# Fitting a helical minibinder to a Paenibacillus restriction endonuclease

How can a helix satisfy a surface that is both oily and charged? The site on this restriction endonuclease, from an unclassified Paenibacillus, combines aromatic side chains, which favor burial, with lysines and arginines, which need water or polar partners. A binder must serve both from one backbone.

The target sequence, possibly a single domain of the enzyme: MSFNNSFPPERMYPNAELSPEEYELFVLNYFRKTYPFAEIAHRKDIVGFDGVYNIDLTIRFEELGVHFLVLVECKHHKSPVKRDYVQVLKDRIRSSGAHKGILVSSSSFQCGATTYAKAHNIALIRVINDEFRYEIRSNRVP

The 77-residue starting binder: SEESPIILMQALMAYEMIAEILVDKIAELREELAEAADDDDDEDDDAEEEIAQAREQLRLLKKVLKEMRKLIKEMQQ

In silico complex, binder last:
């Protein structure tokens, strides 16, 4: 039996020892703490107009009588995140009618991924030593 | 419930997320409209209808964003 009854030591790279699902749960905990007013689900099927898509994390909340949906995909890879991962998320947003997409990665983003995300308003979060940092957040017009 | 700074902060965080969504959508539509204006194709009637629909959507989103920013400002007082 695995004895994962204690948290990793401080400064340890938590993603180095986590399976992809364990990484998704780690990210889930972050979003639940950050947006406690929202319903945040793991591995939820989202119906779009052209298919059903299993999404790593979904964030749902209601304000002013409107139901909001944010799609979150988690990438736990050694290599930098390529443009095509961001393109898949954009397509799922288009298909489902979600209001926002966030791609969270334990590794860096390739230049093509960053350029695409900025052009298509996909938020990018890099996770280093349990620290979540936006590399792309939103198109902020002054 | 009783005056809770936590409830107010949660509402502000939700409204900020909504404002980010609206800003991004407006920018997306503005870019689409700018590219349509640069693509001068006299034969494309479907493009003109799409431009008109995008302009109306842009007008509505700007109105909603303006109201959302008013709400955020009021809550921060």
């Amino acid at each position: 039996m695995s004895f994962n009854n204690s948290f990793p030591p401080e400064r340890m790279y938590p993603n180095a020892e986590l399976s992809p699902e364990e990484y998704e749960l780690f990210v889930l905990n972050y979003f639940r703490k950050t947006y406690p007013f929202a319903e945040i689900a793991h591995r939820k099927d989202i119906v779009g107009f052209d298919g059903v898509y299993n999404i790593d994390l979904t964030i749902r909340f209601e304000e002013l009588g409107v139901h909001f949906l944010v799609l979150v995909e988690c990438k736990h890879h050694k290599s930098p995140v390529k443009r095509d991962y961001v393109q898949v998320l954009k397509d799922r947003i288009r298909s489902s009618g979600a209001h926002k997409g966030i791609l969270v990665s334990s590794s860096s983003f390739q230049c093509g991924a960053t350029t695409y995300a900025k052009a298509h308003n996909i938020a990018l979060i890099r996770v280093i030593n349990d620290e979540f940092r936006y590399e792309i957040r939103s198109n902020r017009v002054p | 419930s009783e005056e809770s700074p936590i409830i107010l902060m949660q509402a502000l965080m939700a409204y900020e997320m909504i404002a980010e969504i609206l800003v991004d959508k407006i920018a997306e539509l503005r870019e689409e409209l700018a590219e349509a204006a640069d693509d001068d194709d006299d034969e494309d009637d479907d493009a003109e209808e799409e431009i008109a629909q995008a302009r109306e959507q842009l007008r509505l989103l700007k109105k909603v964003l303006k109201e959302m920013r008013k709400l955020i400002k009021e809550m921060q007082q």

All structures and outcomes here are model predictions, untested by experiment. Every substitution is in the binder, and each trial is compared with the incumbent, the best design so far.

## Trial 1: E28→D, R30→K, R69→Q

Problem: What follows from shortening an acid and exchanging two arginines?

Solution: The variant ranks about level with the incumbent, which stays. Binder E28 forms a salt bridge with target K90, whereas the shorter aspartate hydrogen-bonds to target N121, perhaps an even trade. Positions 30 and 69 make no lasting contact before or after.

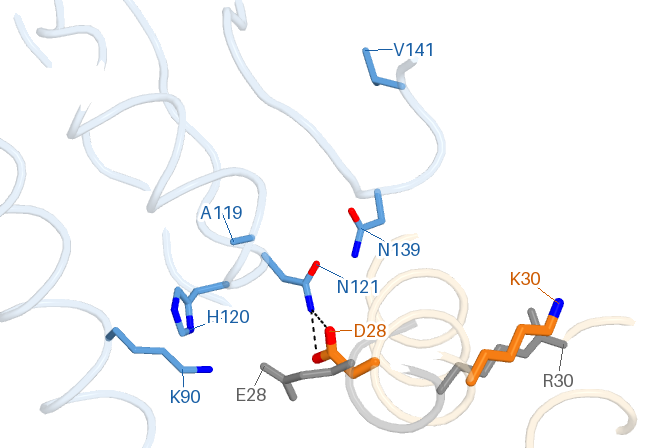
E28→D and R30→K near target K90, N121 and N139, with old side chains gray, new ones orange and target residues blue. Here and below, any dashes link polar atoms that lie close in one sampled model; the text follows the consensus of the predictions, so the two can differ.

## Trial 2: Q10→D, I18→F

Problem: How does helix 1 take a new acid and an aromatic ring?

Solution: Predicted affinity falls sharply, and no reliable bound structure emerges. In the incumbent, Q10 rests on target P36 and F37, and I18 on target F61, E63 and F68. Charge beside nonpolar rings could be costly, as could extra bulk at 18.

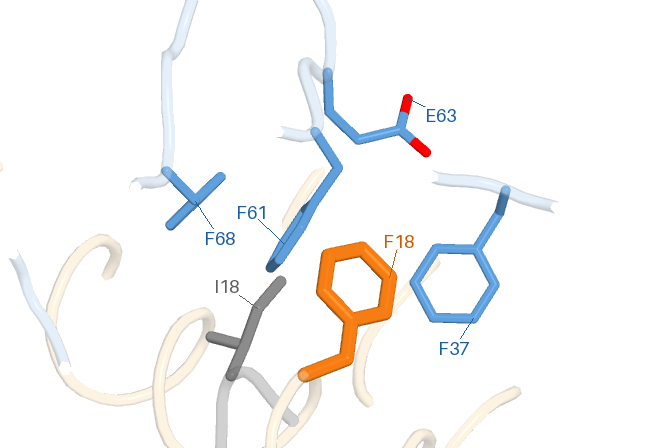
I18→F with target F37, F61, E63 and F68.

## Trial 3: R69→Q

Problem: What does removing this positive charge from helix 2 do by itself?

Solution: The design is predicted to bind more tightly, and R69→Q enters the incumbent. Arginine has no stable partner, and glutamine only grazes target V141, which hardly explains the gain. The other substitutions in trial 1 apparently offset this benefit.

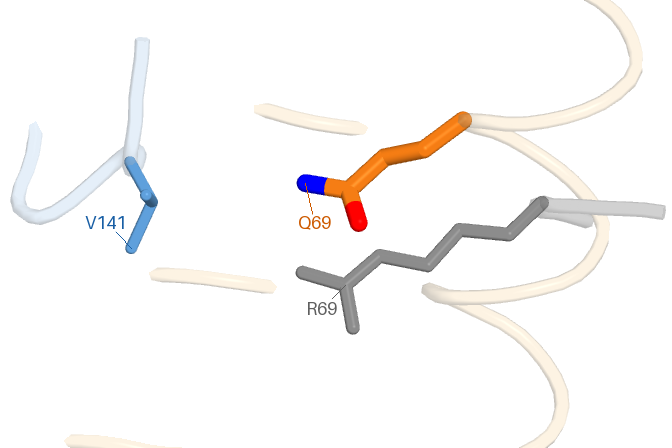
R69→Q with target V141.

## Trial 4: E16→W

Problem: What happens when a helix 1 glutamate becomes tryptophan?

Solution: The variant scores far below the incumbent, with its placement uncertain. E16 has no persistent contact with the target, so lost contacts cannot explain this. The large ring may intrude, or the lost charge may matter indirectly.

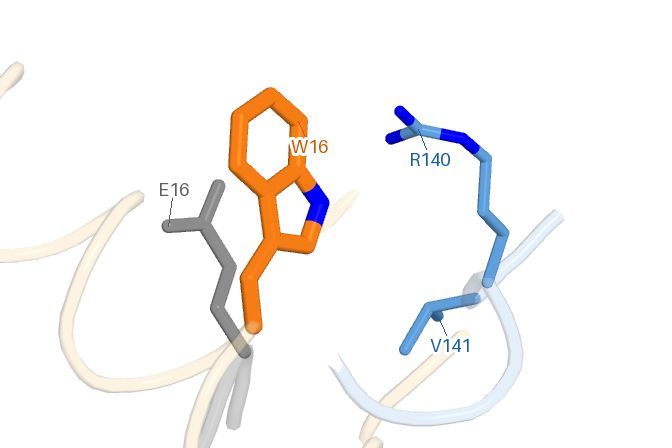
E16→W with target R140 and V141.

## Trial 5: Q10→L, I18→L, Q69→E

Problem: How do two leucines in helix 1 and an acid in helix 2 fare?

Solution: The predicted effect is strongly negative, leaving no dependable binding mode. Leucine branches differently from isoleucine and might fit target F61 and F68 less well. However, the residues facing target P36 and V141 also change, so the cause is unresolved.

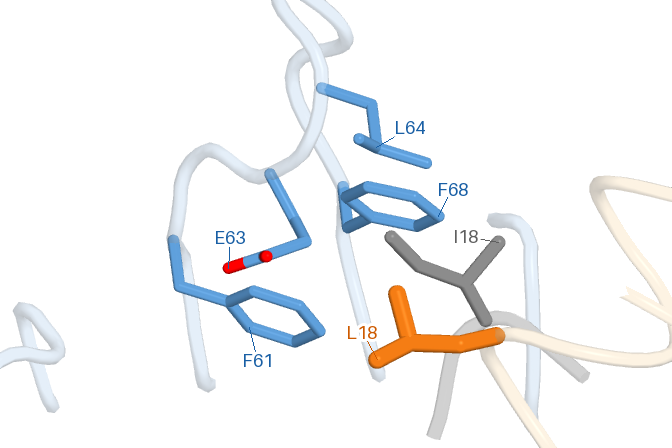
I18→L with target F61, E63, L64 and F68.

## Trial 6: Q10→L, V23→A, D24→E

Problem: What if leucine at 10 accompanies a smaller residue at 23 and a longer acid at 24?

Solution: This design ranks far worse and cannot be placed confidently. In the incumbent, V23 lies against target N139 and R140. D24 forms a salt bridge with target K100, makes backbone hydrogen bonds involving target N121 and N139, and touches target S138. Disturbing that network is one plausible cause.

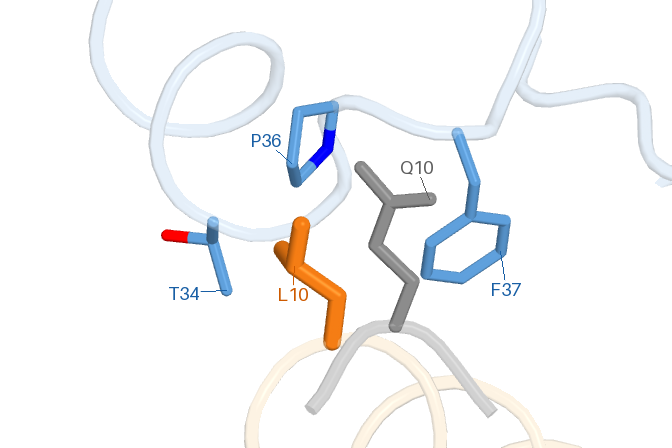
Q10→L, overlaid on the earlier design's pose, with target T34, P36 and F37.

## Trial 7: M13→T, V23→S

Problem: What comes of making two hydrophobic helix 1 residues smaller and more polar?

Solution: Predicted affinity rises, and both substitutions are carried forward. T13 keeps methionine's contacts with target Y35 and F37 but leaves T34. S23 only brushes target N139, R140 and V141, where valine packed against the first two. Hydroxyls may suit these margins of the site, though neither substitution can claim the credit alone.

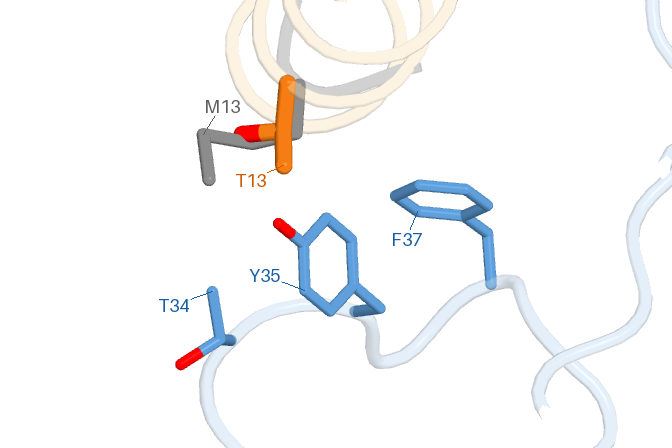
M13→T with target T34, Y35 and F37.

## Trial 8: I18→H, E20→D, D24→H

Problem: How does helix 1 respond to two histidines and a shortened acid?

Solution: Binding is predicted to be much weaker, with no trustworthy complex. The incumbent's E20 pairs with target K100 and R137, which aspartate may struggle to reach. Histidine also removes the negative charge at 24 and brings polarity to position 18, beside the target's phenylalanines.

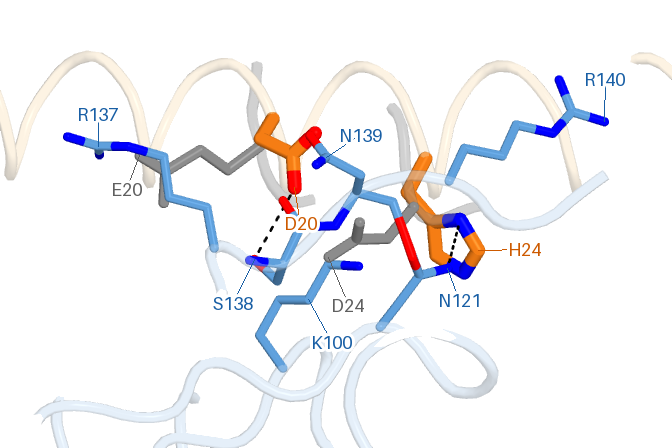
E20→D and D24→H with target K100, N121, R137 and S138.

## Trial 9: D24→E

Problem: What does one extra methylene do when the charge stays the same?

Solution: The variant scores far below the incumbent and has no well-defined position on the target. Aspartate's fit among target K100, N121, S138 and N139 therefore seems to depend on length as well as charge. This substitution could by itself account for trial 6.

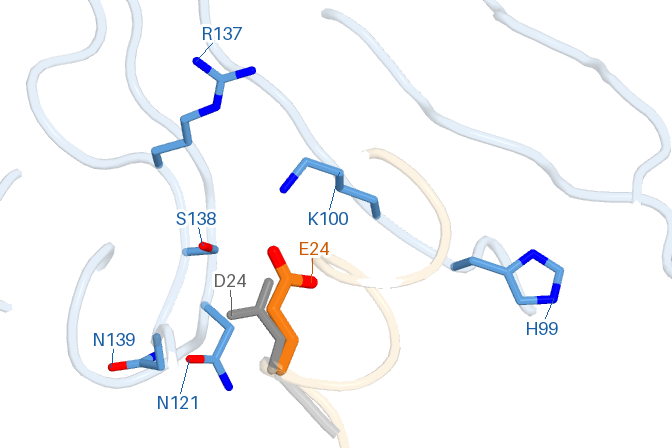
D24→E, overlaid on the earlier design's pose, with target K100, N121, S138 and N139.

## Trial 10: D24→E, Q69→F

Problem: What if that glutamate comes with a phenylalanine on helix 2?

Solution: Predicted affinity drops steeply, and the docking is unreliable. In the current incumbent, Q69 hydrogen-bonds to the backbone of target V141, which a phenylalanine side chain cannot do. Since D24→E is damaging alone, the ring's own effect remains unknown.

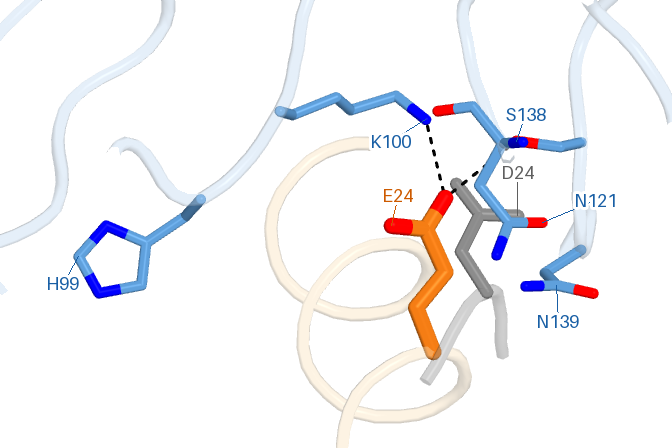
D24→E with target H99, K100, N121, S138 and N139.

## Trial 11: E20→V, D24→W, I26→V

Problem: How does helix 1 fare with two acids turned hydrophobic and an isoleucine trimmed?

Solution: It ranks far worse, with no credible bound arrangement. Valine and tryptophan cannot replace the salt bridges to target K100 and R137, probably leaving those charges poorly compensated. I26 has no regular partner to lose.

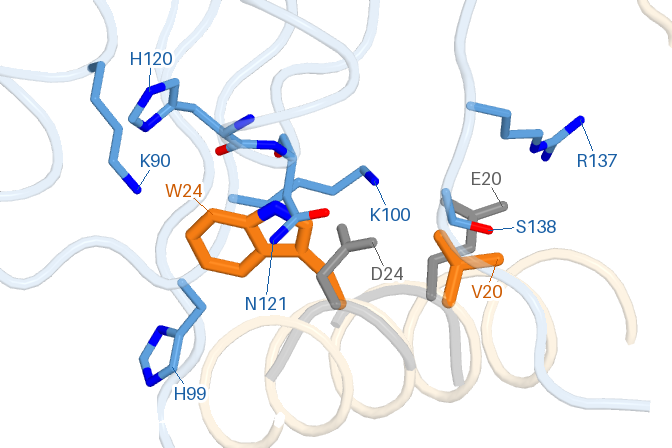
D24→W and E20→V, overlaid on the earlier design's pose, with target K100, N121 and R137.

## Trial 12: S23→K, E28→Q

Problem: What follows from making helix 1 more positive?

Solution: The predicted effect is large and negative, and the binder's location becomes uncertain. Lysine replaces a serine that skims target R140, so it might meet repulsion. Glutamine also lacks the charge that pairs binder E28 with target K90.

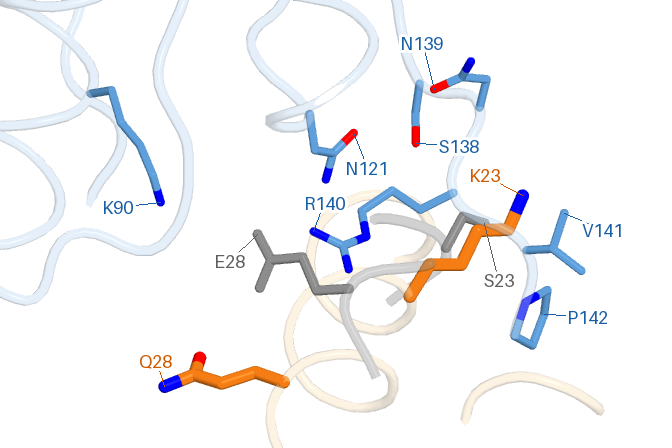
S23→K and E28→Q with target K90, N139, R140 and V141.

## Trial 13: E28→Q, M68→Q

Problem: What does a new glutamine on each helix do?

Solution: The design is predicted to bind far more weakly and finds no convincing pose. Besides removing the acid facing target K90, it makes a polar residue of binder M68, which lightly touches target L64. E28→Q is shared with trial 12, making it a suspect, though it is not isolated.

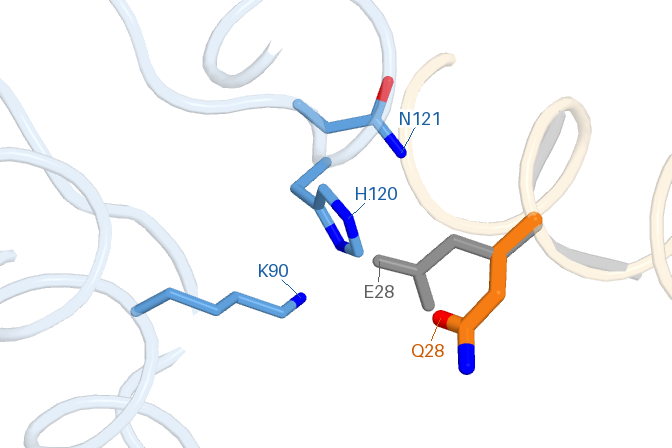
E28→Q, overlaid on the earlier design's pose, with target K90, H120 and N121.

## Trial 14: Y15→A, I18→F, D24→E

Problem: What if helix 1 loses a ring at 15, gains one at 18 and lengthens the acid at 24?

Solution: The result scores far below the incumbent, without a reliable complex. Alanine removes the ring lying on target E63, and phenylalanine may crowd target F61 and F68. With D24→E present, neither can be judged separately.

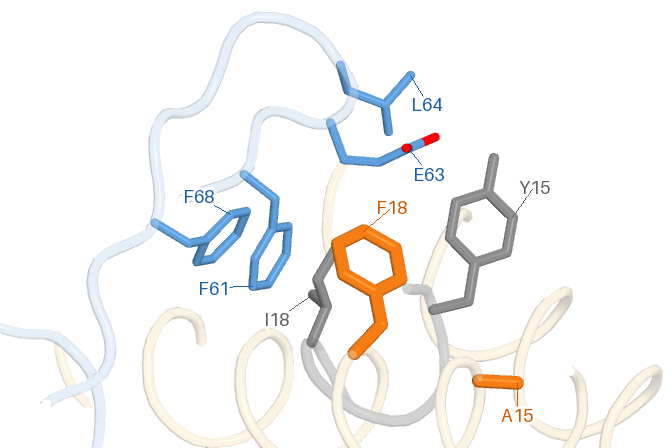
I18→F and Y15→A with target F61, E63, L64 and F68.

## Trial 15: M17→K, D24→N, E28→R

Problem: How do two basic residues and an amide perform in helix 1?

Solution: Predicted affinity falls a long way, and no placement is secure. Binder M17 nestles against target Y35, F61 and K100, an unpromising place for a positive charge. The acids that pair with target K100 and K90 also disappear, so electrostatics is a likely contributor.

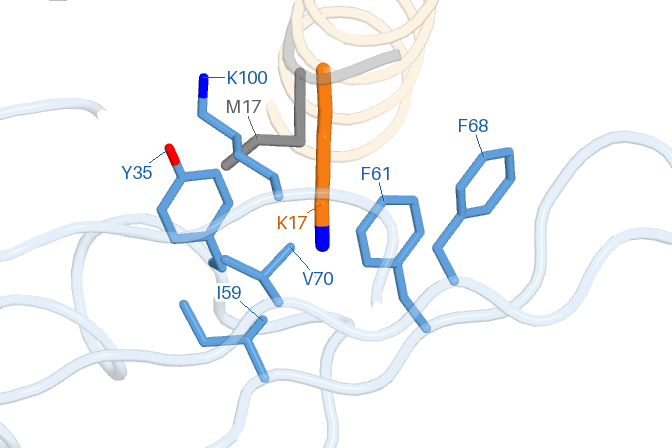
M17→K, overlaid on the earlier design's pose, with target Y35, F61, V70 and K100.

## Trial 16: M17→F

Problem: What happens when this flexible methionine becomes a rigid ring?

Solution: The variant ranks far worse. F17 retains target Y35 but loses target F61 and K100. Binder I21, L22 and V64 gain contacts with target F61, F68 and L64, respectively, while binder Q10 leaves target P36 and binder T13 leaves target Y35 and F37. In these surroundings, the ring seems to lever the start of helix 1 away.

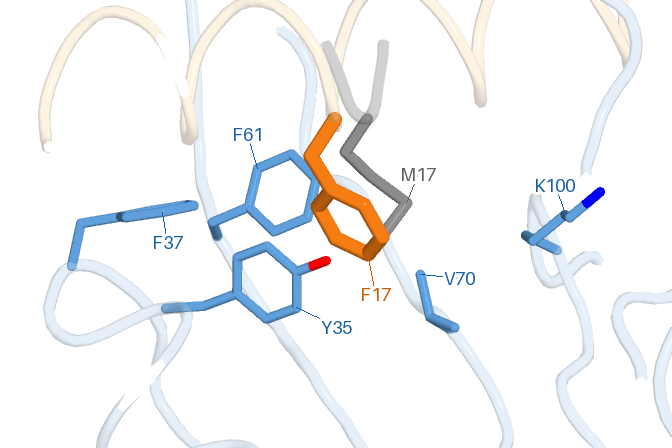
M17→F with target Y35, F37, F61, V70 and K100.

## Trial 17: Y15→R, I18→L, I21→M

Problem: What does arginine at 15 do alongside two hydrophobic exchanges?

Solution: The predicted effect is heavily negative, with the bound geometry unresolved. Arginine could in principle pair with target E63, but no benefit shows. Binder I18 and I21 both contact target F68, with I21 also reaching target H99 and K100, so reshaping both may spoil the fit.

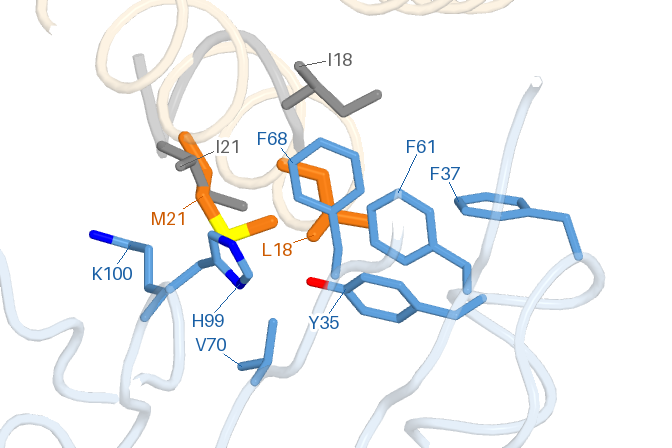
I21→M and I18→L with target F61, F68, H99 and K100.

## Trial 18: Y15→R, I21→M, D24→G

Problem: What if the same arginine and methionine accompany glycine at 24?

Solution: Much weaker binding is predicted, and the pose is again doubtful. Glycine removes the carboxylate facing target K100 and tends to destabilize helices. Keeping I18 does not rescue the design, but the three substitutions cannot be disentangled.

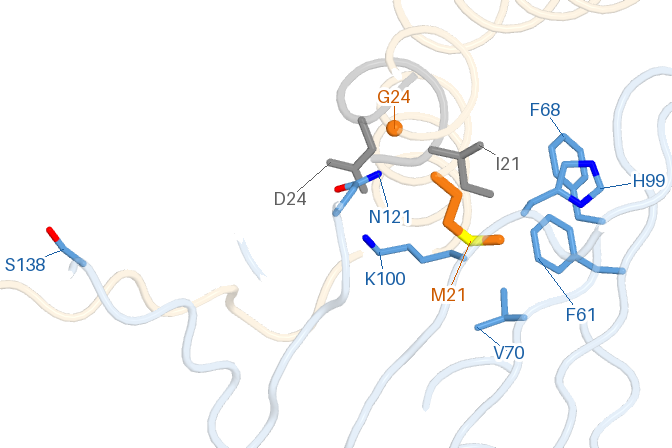
I21→M and D24→G with target F68, H99, K100 and N121.

## Trial 19: M17→F, I18→A, L61→F

Problem: How does phenylalanine at 17 behave with a smaller neighbor and a new ring on helix 2?

Solution: The design scores above the incumbent and replaces it. F17 now packs against target Y35, F61 and V70, while A18 keeps target F61 and F68 but gives up E63. The binder's new F61 grazes target V66 and H99, where leucine had no lasting contact.

Binder A14, I21 and L22 gain target E63, F61 and F68, respectively. Binder E20 loses its salt bridge to target K100, D24 its backbone hydrogen bond with target N121, and A27 its contact with target N139. Because M17→F alone is harmful, its companions evidently change the fit. Alanine may make room for the ring, although L61→F could also contribute.

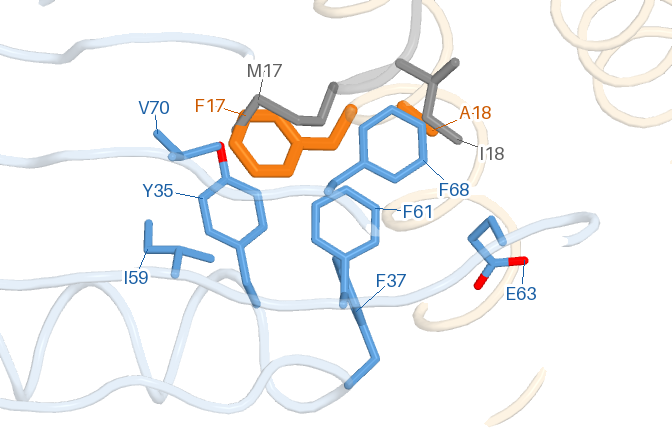
M17→F and I18→A with target Y35, F61, F68 and V70.

## What this target wants from a binder

The best design comes from trial 19 and carries M13→T, M17→F, I18→A, V23→S, L61→F and R69→Q. It ranks far better than the start, and its interface is predicted with confidence.

Its sequence: SEESPIILMQALTAYEFAAEILSDKIAELREELAEAADDDDDEDDDAEEEIAQAREQLRLFKKVLKEMQKLIKEMQQ

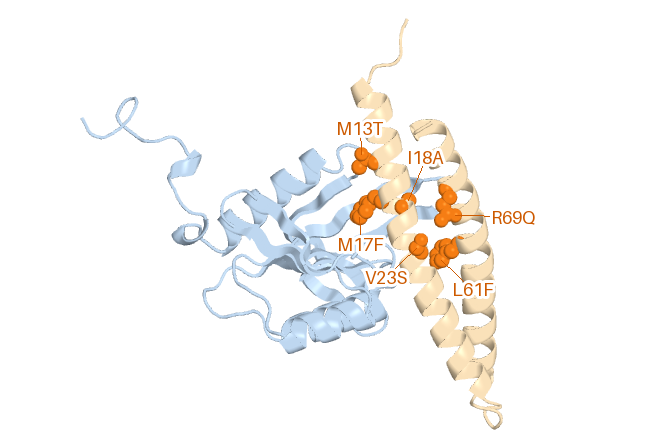
The final complex, with the target pale blue, the binder pale orange and side chains that differ from the start as orange spheres.

The predictions favor a closely fitted nonpolar face on helix 1. Binder F17, A18, I21 and L22 cover the patch formed by target Y35, F61, F68 and V70, with the ring at 17 favored only alongside A18 and binder F61. Binder Q10, T13 and A14 meet target P36 and F37, and helix 2 surrounds target L64 with V64, E67, M68 and L71.

Beside this core, the predictions favor acids: binder E20 for target R137, and specifically aspartate at 24 for target K100. Binder E28 ends up hydrogen-bonded to target N121, so its original salt bridge appears dispensable. At the margins, glutamine is preferred to arginine at 69, and threonine at 13 with serine at 23 is favored as a pair.

The clearest things to avoid are glutamate at 24, tryptophan at 16, and phenylalanine at 17 without accompanying changes. Removing acids or adding positive charge near the target's basic residues also looks unfavorable, though that evidence comes only from combined substitutions.